# Designing a nanobody against a DUF4406 protein

The target is a DUF4406 domain-containing protein from Prevotellaceae: MSKKKIYISSPITGYNLNERHKFFARIEKELTILGYKAVNPMSKPLSDSAPYTEHMKEDLRLLLGCDGIVVPNRWRCSKGCETERRVADACGIPVVGVIGEAHDLQILNAI

The starting binder is a nanobody (VHH): QVQLVESGGGVVQPGRSLRLSCAASGFTSSIALMGWYRQAPGKQRELVARILVPIGTINYADSVKGRFTISRDNSKNTMYLQMNSLKPEDTAVYYCAAVVPQEGEFPKFYWGQGTQVTVSS

In silico complex, binder last:
Amino acid sequence: MSKKKIYISSPITGYNLNERHKFFARIEKELTILGYKAVNPMSKPLSDSAPYTEHMKEDLRLLLGCDGIVVPNRWRCSKGCETERRVADACGIPVVGVIGEAHDLQILNAI
Amino acid sequence: QVQLVESGGGVVQPGRSLRLSCAASGFTSSIALMGWYRQAPGKQRELVARILVPIGTINYADSVKGRFTISRDNSKNTMYLQMNSLKPEDTAVYYCAAVVPQEGEFPKFYWGQGTQVTVSS
């Protein structure tokens, strides 16, 4: 049986890229411990110089292949995260975790 | 048969302390996460503190950092939550939880029955 694939949604634009890579890698490790297969959008083979819309299209393609999403608690403060959350909601992709203010993964009580 | 049994709840004045205990038994699969959740009247159940068991990483909700401490006693298979400087906002039913990975499925949550903590003047 294949593991459930979980997309990691967290802001990237406007942040230090090296810090963001480390952060996404940490969340990926925690999801792996919980028995998931993490889908890390920062691992995609797209140049940092590619337009925002090309990044967004590829990220949404990755999301649509997932069984669940982890979202930041302040997802409305990021255009990318807001878009990802709304697409997940529209497509029935459940939120399985929240990234809290302390940048910690909080797994939700799913039914 | 899997069991999580909480104890230590009660009614206390603001500024006081309580210590919750959770005794776990009957688990035959690896536990990925153990933690404390709480649910106040009219609110959704929220994480308070958790331990990611294989690597020992501990996290707290922002609202309890510096006041609450989670710990485990491996010899007794018991988890604790030390709650200091309690506030009325901490009033809730507190649940012990364990999360067990499942192949091909979402992880299974196991819950205790809950213990009431009431902080009032």
């Amino acid at each position: 049986m294949s593991k459930k694939k979980i997309y990691i949604s967290s802001p990237i634009t406007g942040y230090n890229l090296n810090e963001r890579h480390k952060f996404f890698a940490r969340i990926e490790k925690e999801l792996t411990i919980l028995g998931y297969k993490a889908v890390n959008p920062m691992s995609k083979p797209l140049s940092d110089s590619a337009p925002y819309t090309e990044h967004m299209k590829e990220d949404l393609r990755l999301l649509l292949g997932c069984d669940g999403i982890v979202v930041p608690n302040r997802w409305r403060c990021s255009k990318g995260c807001e878009t990802e959350r709304r697409v997940a909601d529209a497509c029935g992709i459940p939120v399985v975790g929240v990234i809290g203010e302390a940048h910690d993964l909080q797994i939700l009580n799913a039914i | 048969q899997v069991q999580l049994v909480e104890s230590g709840g009660g009614v206390v004045q603001p500024g006081r302390s309580l210590r919750l205990s959770c005794a776990a038994s009957g688990f035959t699969s690896s536990i990925a996460l153990m933690g404390w959740y709480r649910q106040a009247p009219g609110k959704q159940r929220e994480l308070v503190a958790r331990i990611l068991v294989p690597i020992g990483t501990i996290n707290y909700a922002d609202s309890v950092k510096g006041r609450f401490t989670i710990s485990r006693d491996n010899s007794k298979n018991t988890m604790y939550l030390q709650m200091n400087s309690l506030k009325p906002e901490d009033t809730a039913v507190y649940y012990c939880a364990a999360v067990v990975p499942q192949e091909g499925e979402f992880p299974k949550f196991y819950w205790g029955q809950g213990t009431q903590v009431t902080v009032s003047s």

Residues are numbered sequentially along each chain, without an antibody numbering scheme. Every structure and change in binding here is computed; none is measured.

The site has three main parts. A target helix presents I33 and L34 to binder A32, L33, L52, P54, I55 and P101, while its E30 forms a salt bridge with binder R50. A patch of target K4, Y36, D67 and V96 receives binder F106, from CDR3. Finally, the target's C-terminal stretch, D104 to N109, meets binder L47, N59, F109 and W111.

Each design carries one binder mutation and is compared with its parent, the best design so far.

## The CDR3 edge and the target helix

My read on E105→G is that predicted affinity probably stays about the same. The glutamate only grazes target K4, whereas glycine makes a backbone-to-backbone hydrogen bond with target S2. Binder P101 also picks up target G35, but binder F106 loses target V96. These changes may offset each other, and the starting design remains the parent.

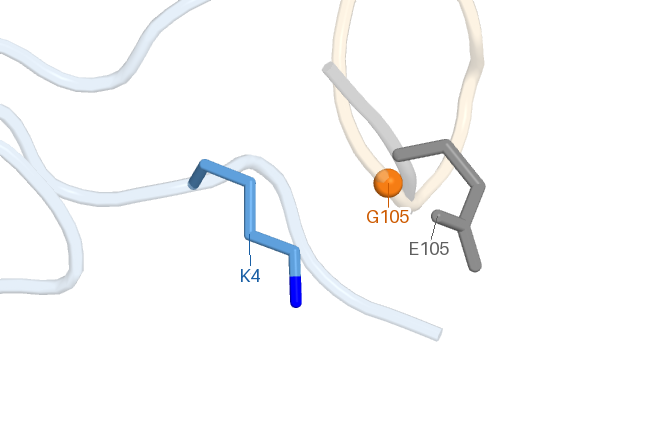
E105→G beside target K4, with the old side chain in gray, the new residue in orange and the target's residues in blue. Dashes in these pictures mark polar contacts in a single prediction; the discussion ignores those that don't recur across predictions.

Versus the parent, E105→M is predicted to bind about equally well. Methionine brushes target K4 just as glutamate does, which suggests that the negative charge contributes little despite the nearby lysine. The mutation is not kept.

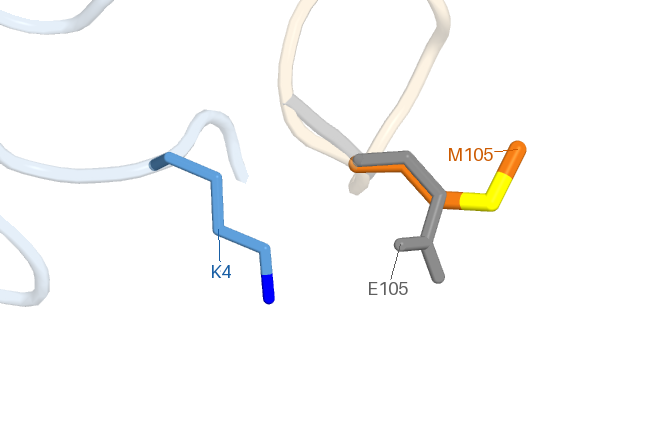
E105→M beside target K4.

I'd call L52→K a heavy loss for predicted binding. Leucine, in CDR2, lies against target E30, I33 and L34, while the lysine design cannot be placed reliably. Lysine could in principle pair with target E30, but the cost of bringing a charge against two hydrophobic side chains probably dominates. Leucine stays.

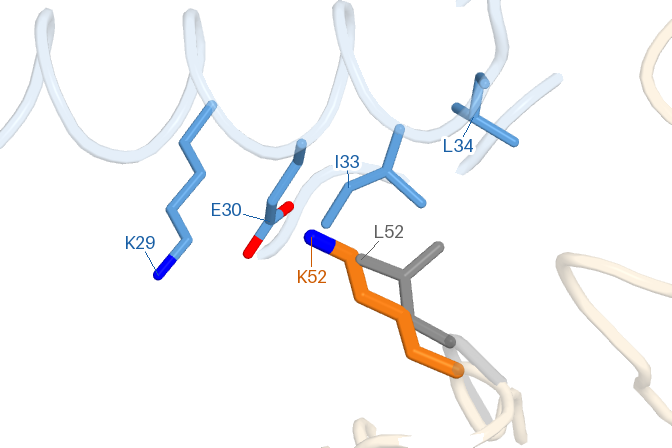
L52→K laid onto the parent's pose, with target K29, E30, I33 and L34.

For P101→T, in CDR3, predicted binding moves downward. Both residues touch target L34, but the neighbors shift. Binder F106 trades target Y36 and V96 for M1, binder F109 trades target L108 for A110, and binder P107 gains target G35. Proline restricts the backbone, so it may hold the loop in a shape that seats both phenylalanines. It is retained.

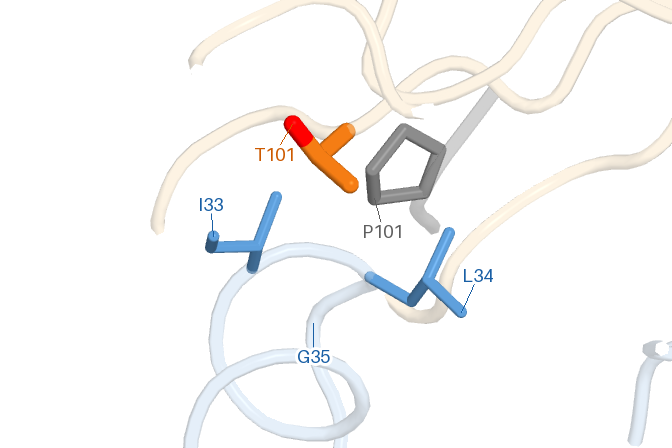
P101→T with target I33, L34 and G35.

My read on E105→W is a large loss in predicted affinity. Glutamate has only a glancing contact with target K4, and the tryptophan design has no dependable pose to explain the drop. Since glycine and methionine are tolerated, a bulky, rigid ring may be more than this part of the loop can accommodate. The parent stands.

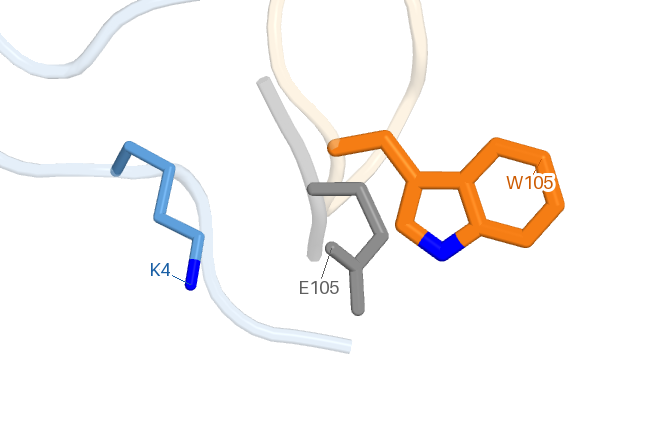
E105→W beside target K4.

Compared with the parent, P54→Y is expected to bind far worse. This CDR2 proline rests on target I33; with tyrosine, the binding arrangement becomes uncertain. The mutation both frees the backbone and adds a large ring, and either could spoil a close fit to the helix. It is discarded.

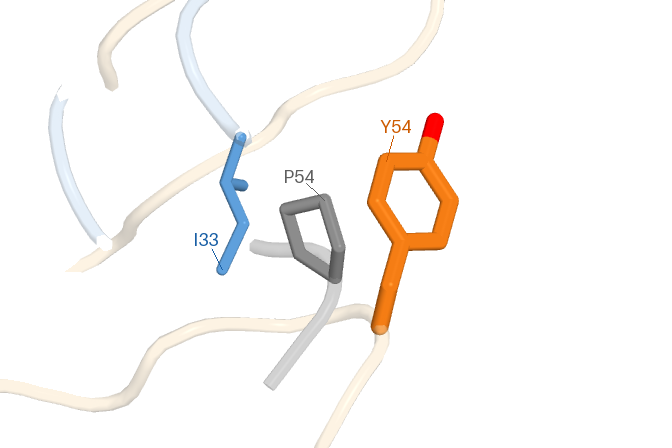
P54→Y beside target I33.

I'd call G104→I neutral for predicted binding. Glycine, in CDR3, hydrogen-bonds through its backbone to target K4, while isoleucine instead leans on target M1. A polar contact seems to be exchanged for a nonpolar one of similar worth, and the parent keeps glycine.

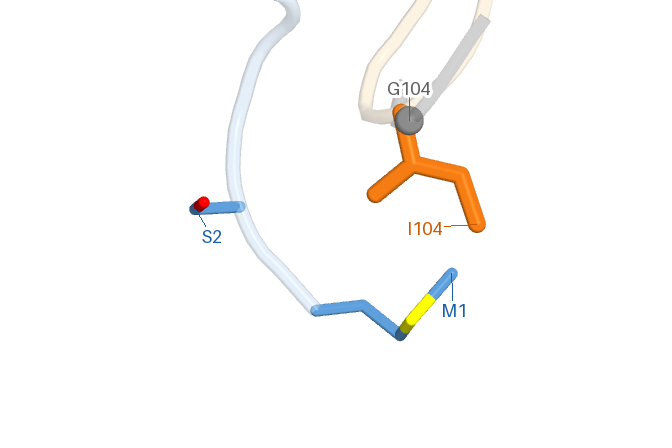
G104→I with target M1 and S2.

With P54→D, the direction of predicted binding is sharply downward. Proline's contact with target I33 gives way to a complex that cannot be modelled with confidence. A carboxylate is a poor partner for isoleucine, but tyrosine also fares badly here, so the simpler inference is that proline's compact, constrained shape matters. Proline stays.

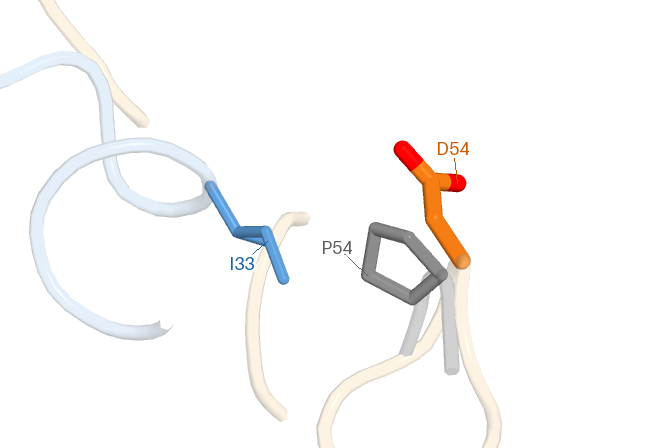
P54→D beside target I33.

## CDR3 and the two ends of the target chain

I read F106→P as a probable loss in predicted affinity. Phenylalanine spans target K4, Y36, D67 and V96, and the proline design has no trustworthy placement. Proline offers much less surface and also constrains the loop, so either effect could be responsible. The parent is unchanged.

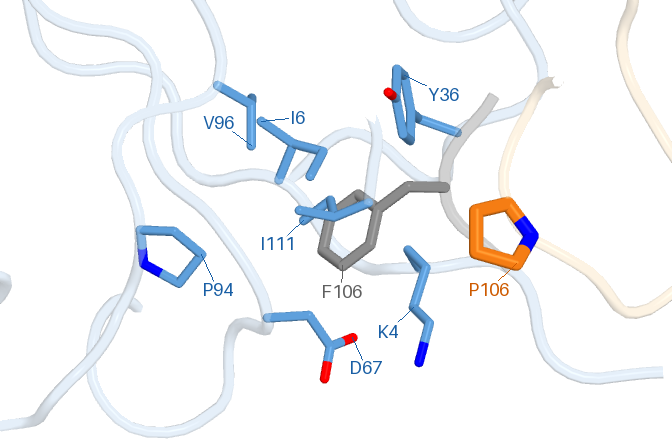
F106→P with target K4, I6, Y36, D67, P94, V96 and I111.

Against the parent, E105→S is computed to bind about as well. Serine, like glutamate, only skims target K4. This is further evidence that the charge is dispensable, but a small polar side chain brings no clear advantage and is not adopted.

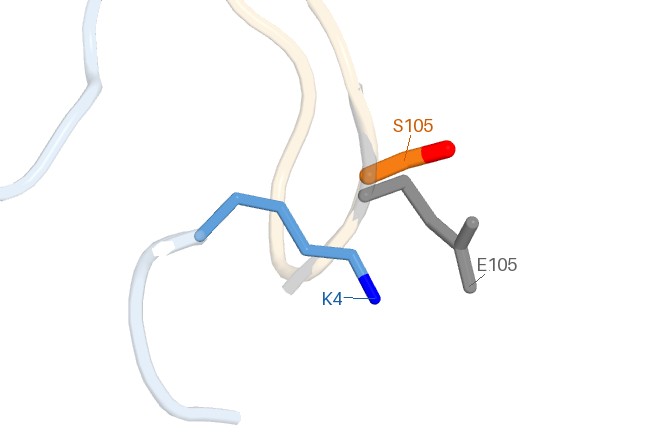
E105→S beside target K4.

I'd count F109→L as a setback for predicted binding. Phenylalanine lies along target I107, L108 and N109, whereas leucine reaches only N109. Binder A32 also loses target L34. Hydrophobic character alone appears insufficient, with the broad ring needed to cover this stretch. Phenylalanine stays.

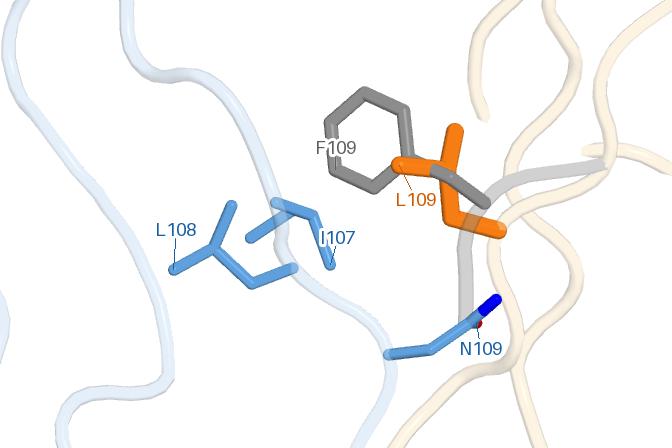
F109→L with target I107, L108 and N109, the parent laid onto the new pose.

For F109→Y, predicted binding heads downward. The parent's ring touches target I107, L108 and N109, but the tyrosine design settles into no reliable pose. The only chemical addition is a hydroxyl, which may lack room or a hydrogen-bond partner. This mutation is also dropped.

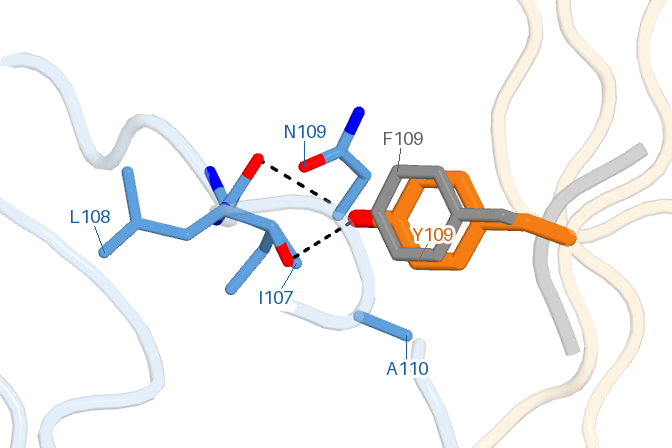
F109→Y with target I107, L108, N109 and A110.

## The Y36 patch and its surroundings

My read on F106→W is a probable gain in predicted affinity. Tryptophan keeps phenylalanine's contacts with target K4, Y36, D67 and V96 and extends to I6 and P94. Elsewhere, binder L33 gains target I107 and binder L52 loses target I33. The larger indole plausibly fills the patch more completely, reaching nonpolar surface that a phenyl ring misses. This design becomes the parent.

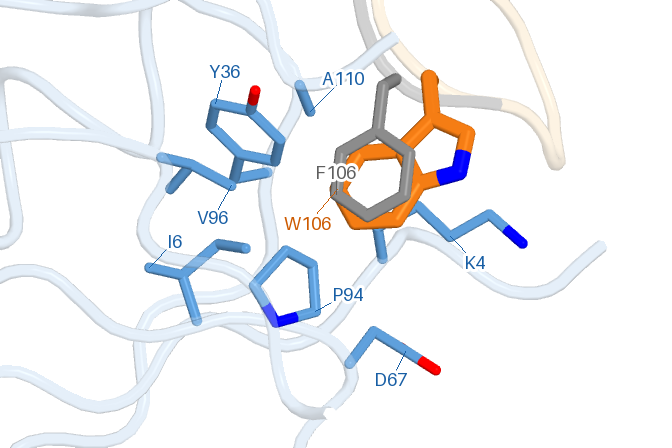
F106→W with target K4, I6, Y36, D67, P94, V96 and A110.

Versus this new parent, L52→H is predicted to bind far worse. Leucine here touches target E30 and L34, and the histidine design cannot be positioned with any assurance. Histidine and lysine differ in shape but are both much more polar than leucine, suggesting that this spot on the helix prefers an aliphatic partner. Leucine is kept.

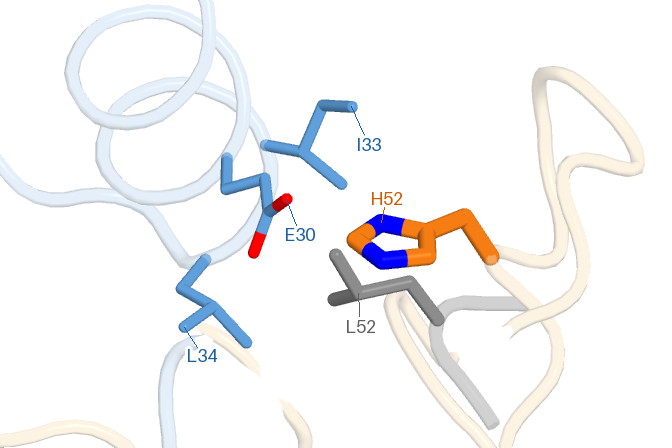
L52→H with target E30, I33 and L34.

I'd call W106→H a loss for modelled binding. Histidine leaves tryptophan's patch around target Y36 for target A110 and I111, hydrogen-bonding to the backbone of the latter. Binder L52 regains target I33, and binder L33 loses target I107. The new hydrogen bond apparently does not repay the lost packing, so tryptophan stays.

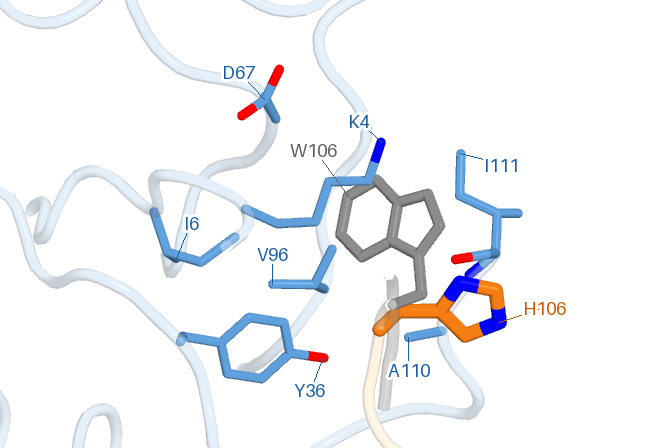
W106→H with target K4, I6, Y36, D67, V96, A110 and I111.

With W106→M, predicted binding falls steeply. Tryptophan covers target K4, I6, Y36, D67, P94 and V96, while the methionine design yields no convincing pose. A flexible hydrophobic chain seems a poor substitute for a broad, flat ring, and the parent stands.

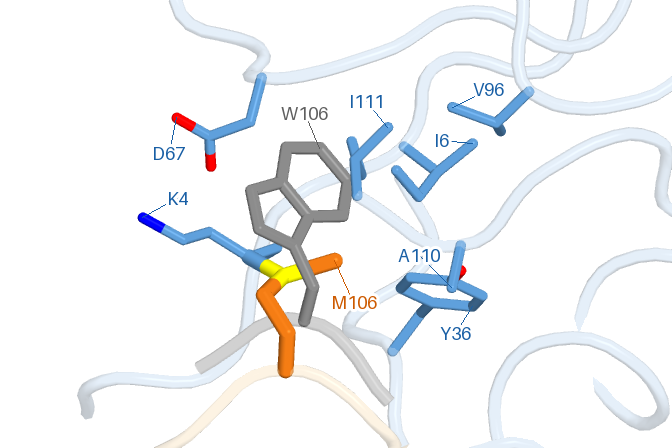
W106→M with target K4, I6, Y36, D67, V96, A110 and I111.

I read W106→A as a likely drop in predicted affinity. Of tryptophan's target partners, alanine keeps only K4, and it adds target I111. Binder L52, P107 and F109 gain target I33, L34 and A110 respectively, while binder L33 loses target I107. A methyl group presumably leaves most of the patch uncovered, though the contacts do not explain why methionine costs more. Tryptophan is retained.

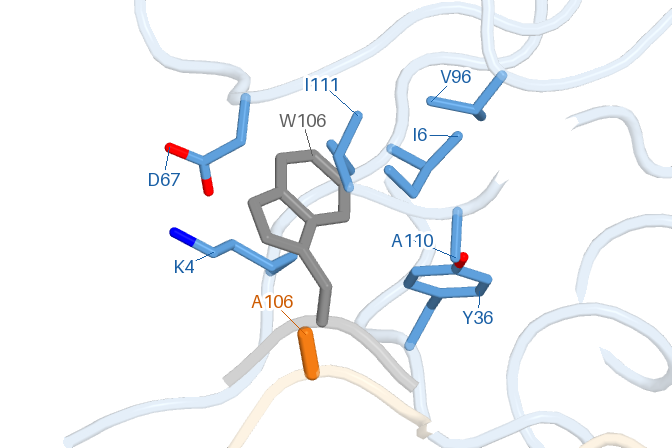
W106→A with target K4, I6, Y36, D67, V96, A110 and I111.

Versus the parent carrying W106, E105→G is predicted to bind better. Glycine again replaces a marginal contact with target K4 by a backbone-to-backbone hydrogen bond with target S2. Binder L52 recovers target I33 and binder P107 gains target G35, while binder L33 loses target I107. The same mutation is neutral beside F106, where the ring loses target V96; tryptophan holds that contact. Glycine's backbone freedom may therefore pay off only when its neighbor is well anchored. The mutation is kept.

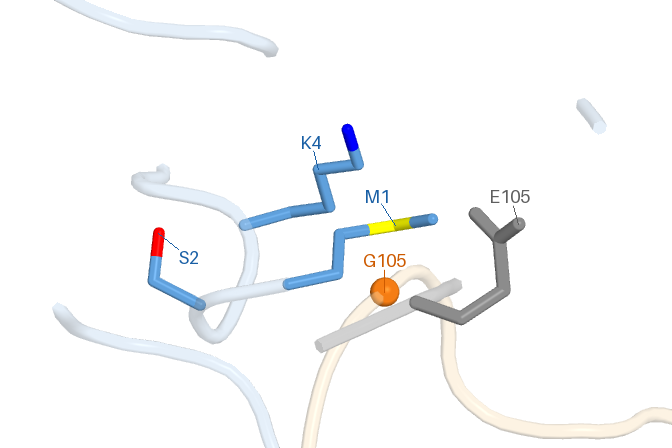
E105→G with target M1, S2 and K4.

## The interface as a whole

The best design overall is E105→G/F106→W: QVQLVESGGGVVQPGRSLRLSCAASGFTSSIALMGWYRQAPGKQRELVARILVPIGTINYADSVKGRFTISRDNSKNTMYLQMNSLKPEDTAVYYCAAVVPQEGGWPKFYWGQGTQVTVSS

It is predicted to bind far better than the starting nanobody, with moderate confidence in the modelled interface. In this model, binder W106 touches target K4, Y36, D67, V96 and I111, so its earlier reach to target I6 and P94 is not a constant feature. Binder Y37 and R50 hydrogen-bond to the backbones of target I107 and L105 respectively, binder D62 meets target E101, and binder V99 meets target L34. These additional contacts cannot be assigned to either mutation alone.

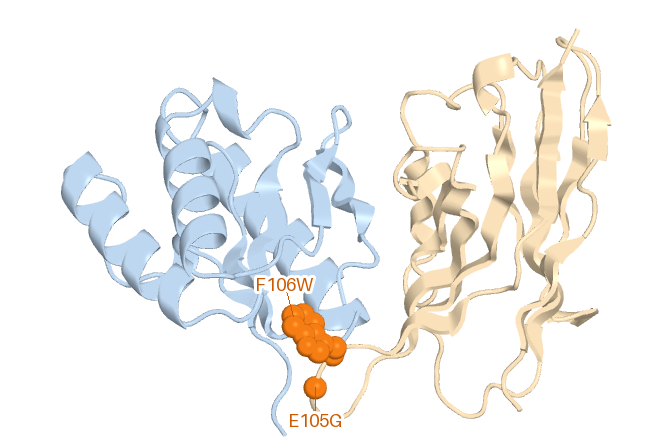
The final complex, with the target in pale blue, the binder in pale orange and the residues that differ from the start as orange spheres.

Against this target, the predictions favor two aromatic anchors in CDR3: tryptophan at binder 106 for the patch around target Y36, and phenylalanine at binder 109 along target I107 to N109. At the target helix, they favor leucine at binder 52 and prolines at binder 54 and 101. The salt bridge from binder R50 to target E30 appears in both the starting and final models, although no mutation tests it. At binder 105 the useful contact comes from the backbone, and glycine is favored once tryptophan sits next door.

On the binder, the predictions argue against polar or charged residues at 52, replacing either proline, smaller side chains at 106, leucine or tyrosine at 109, and a bulky ring at 105.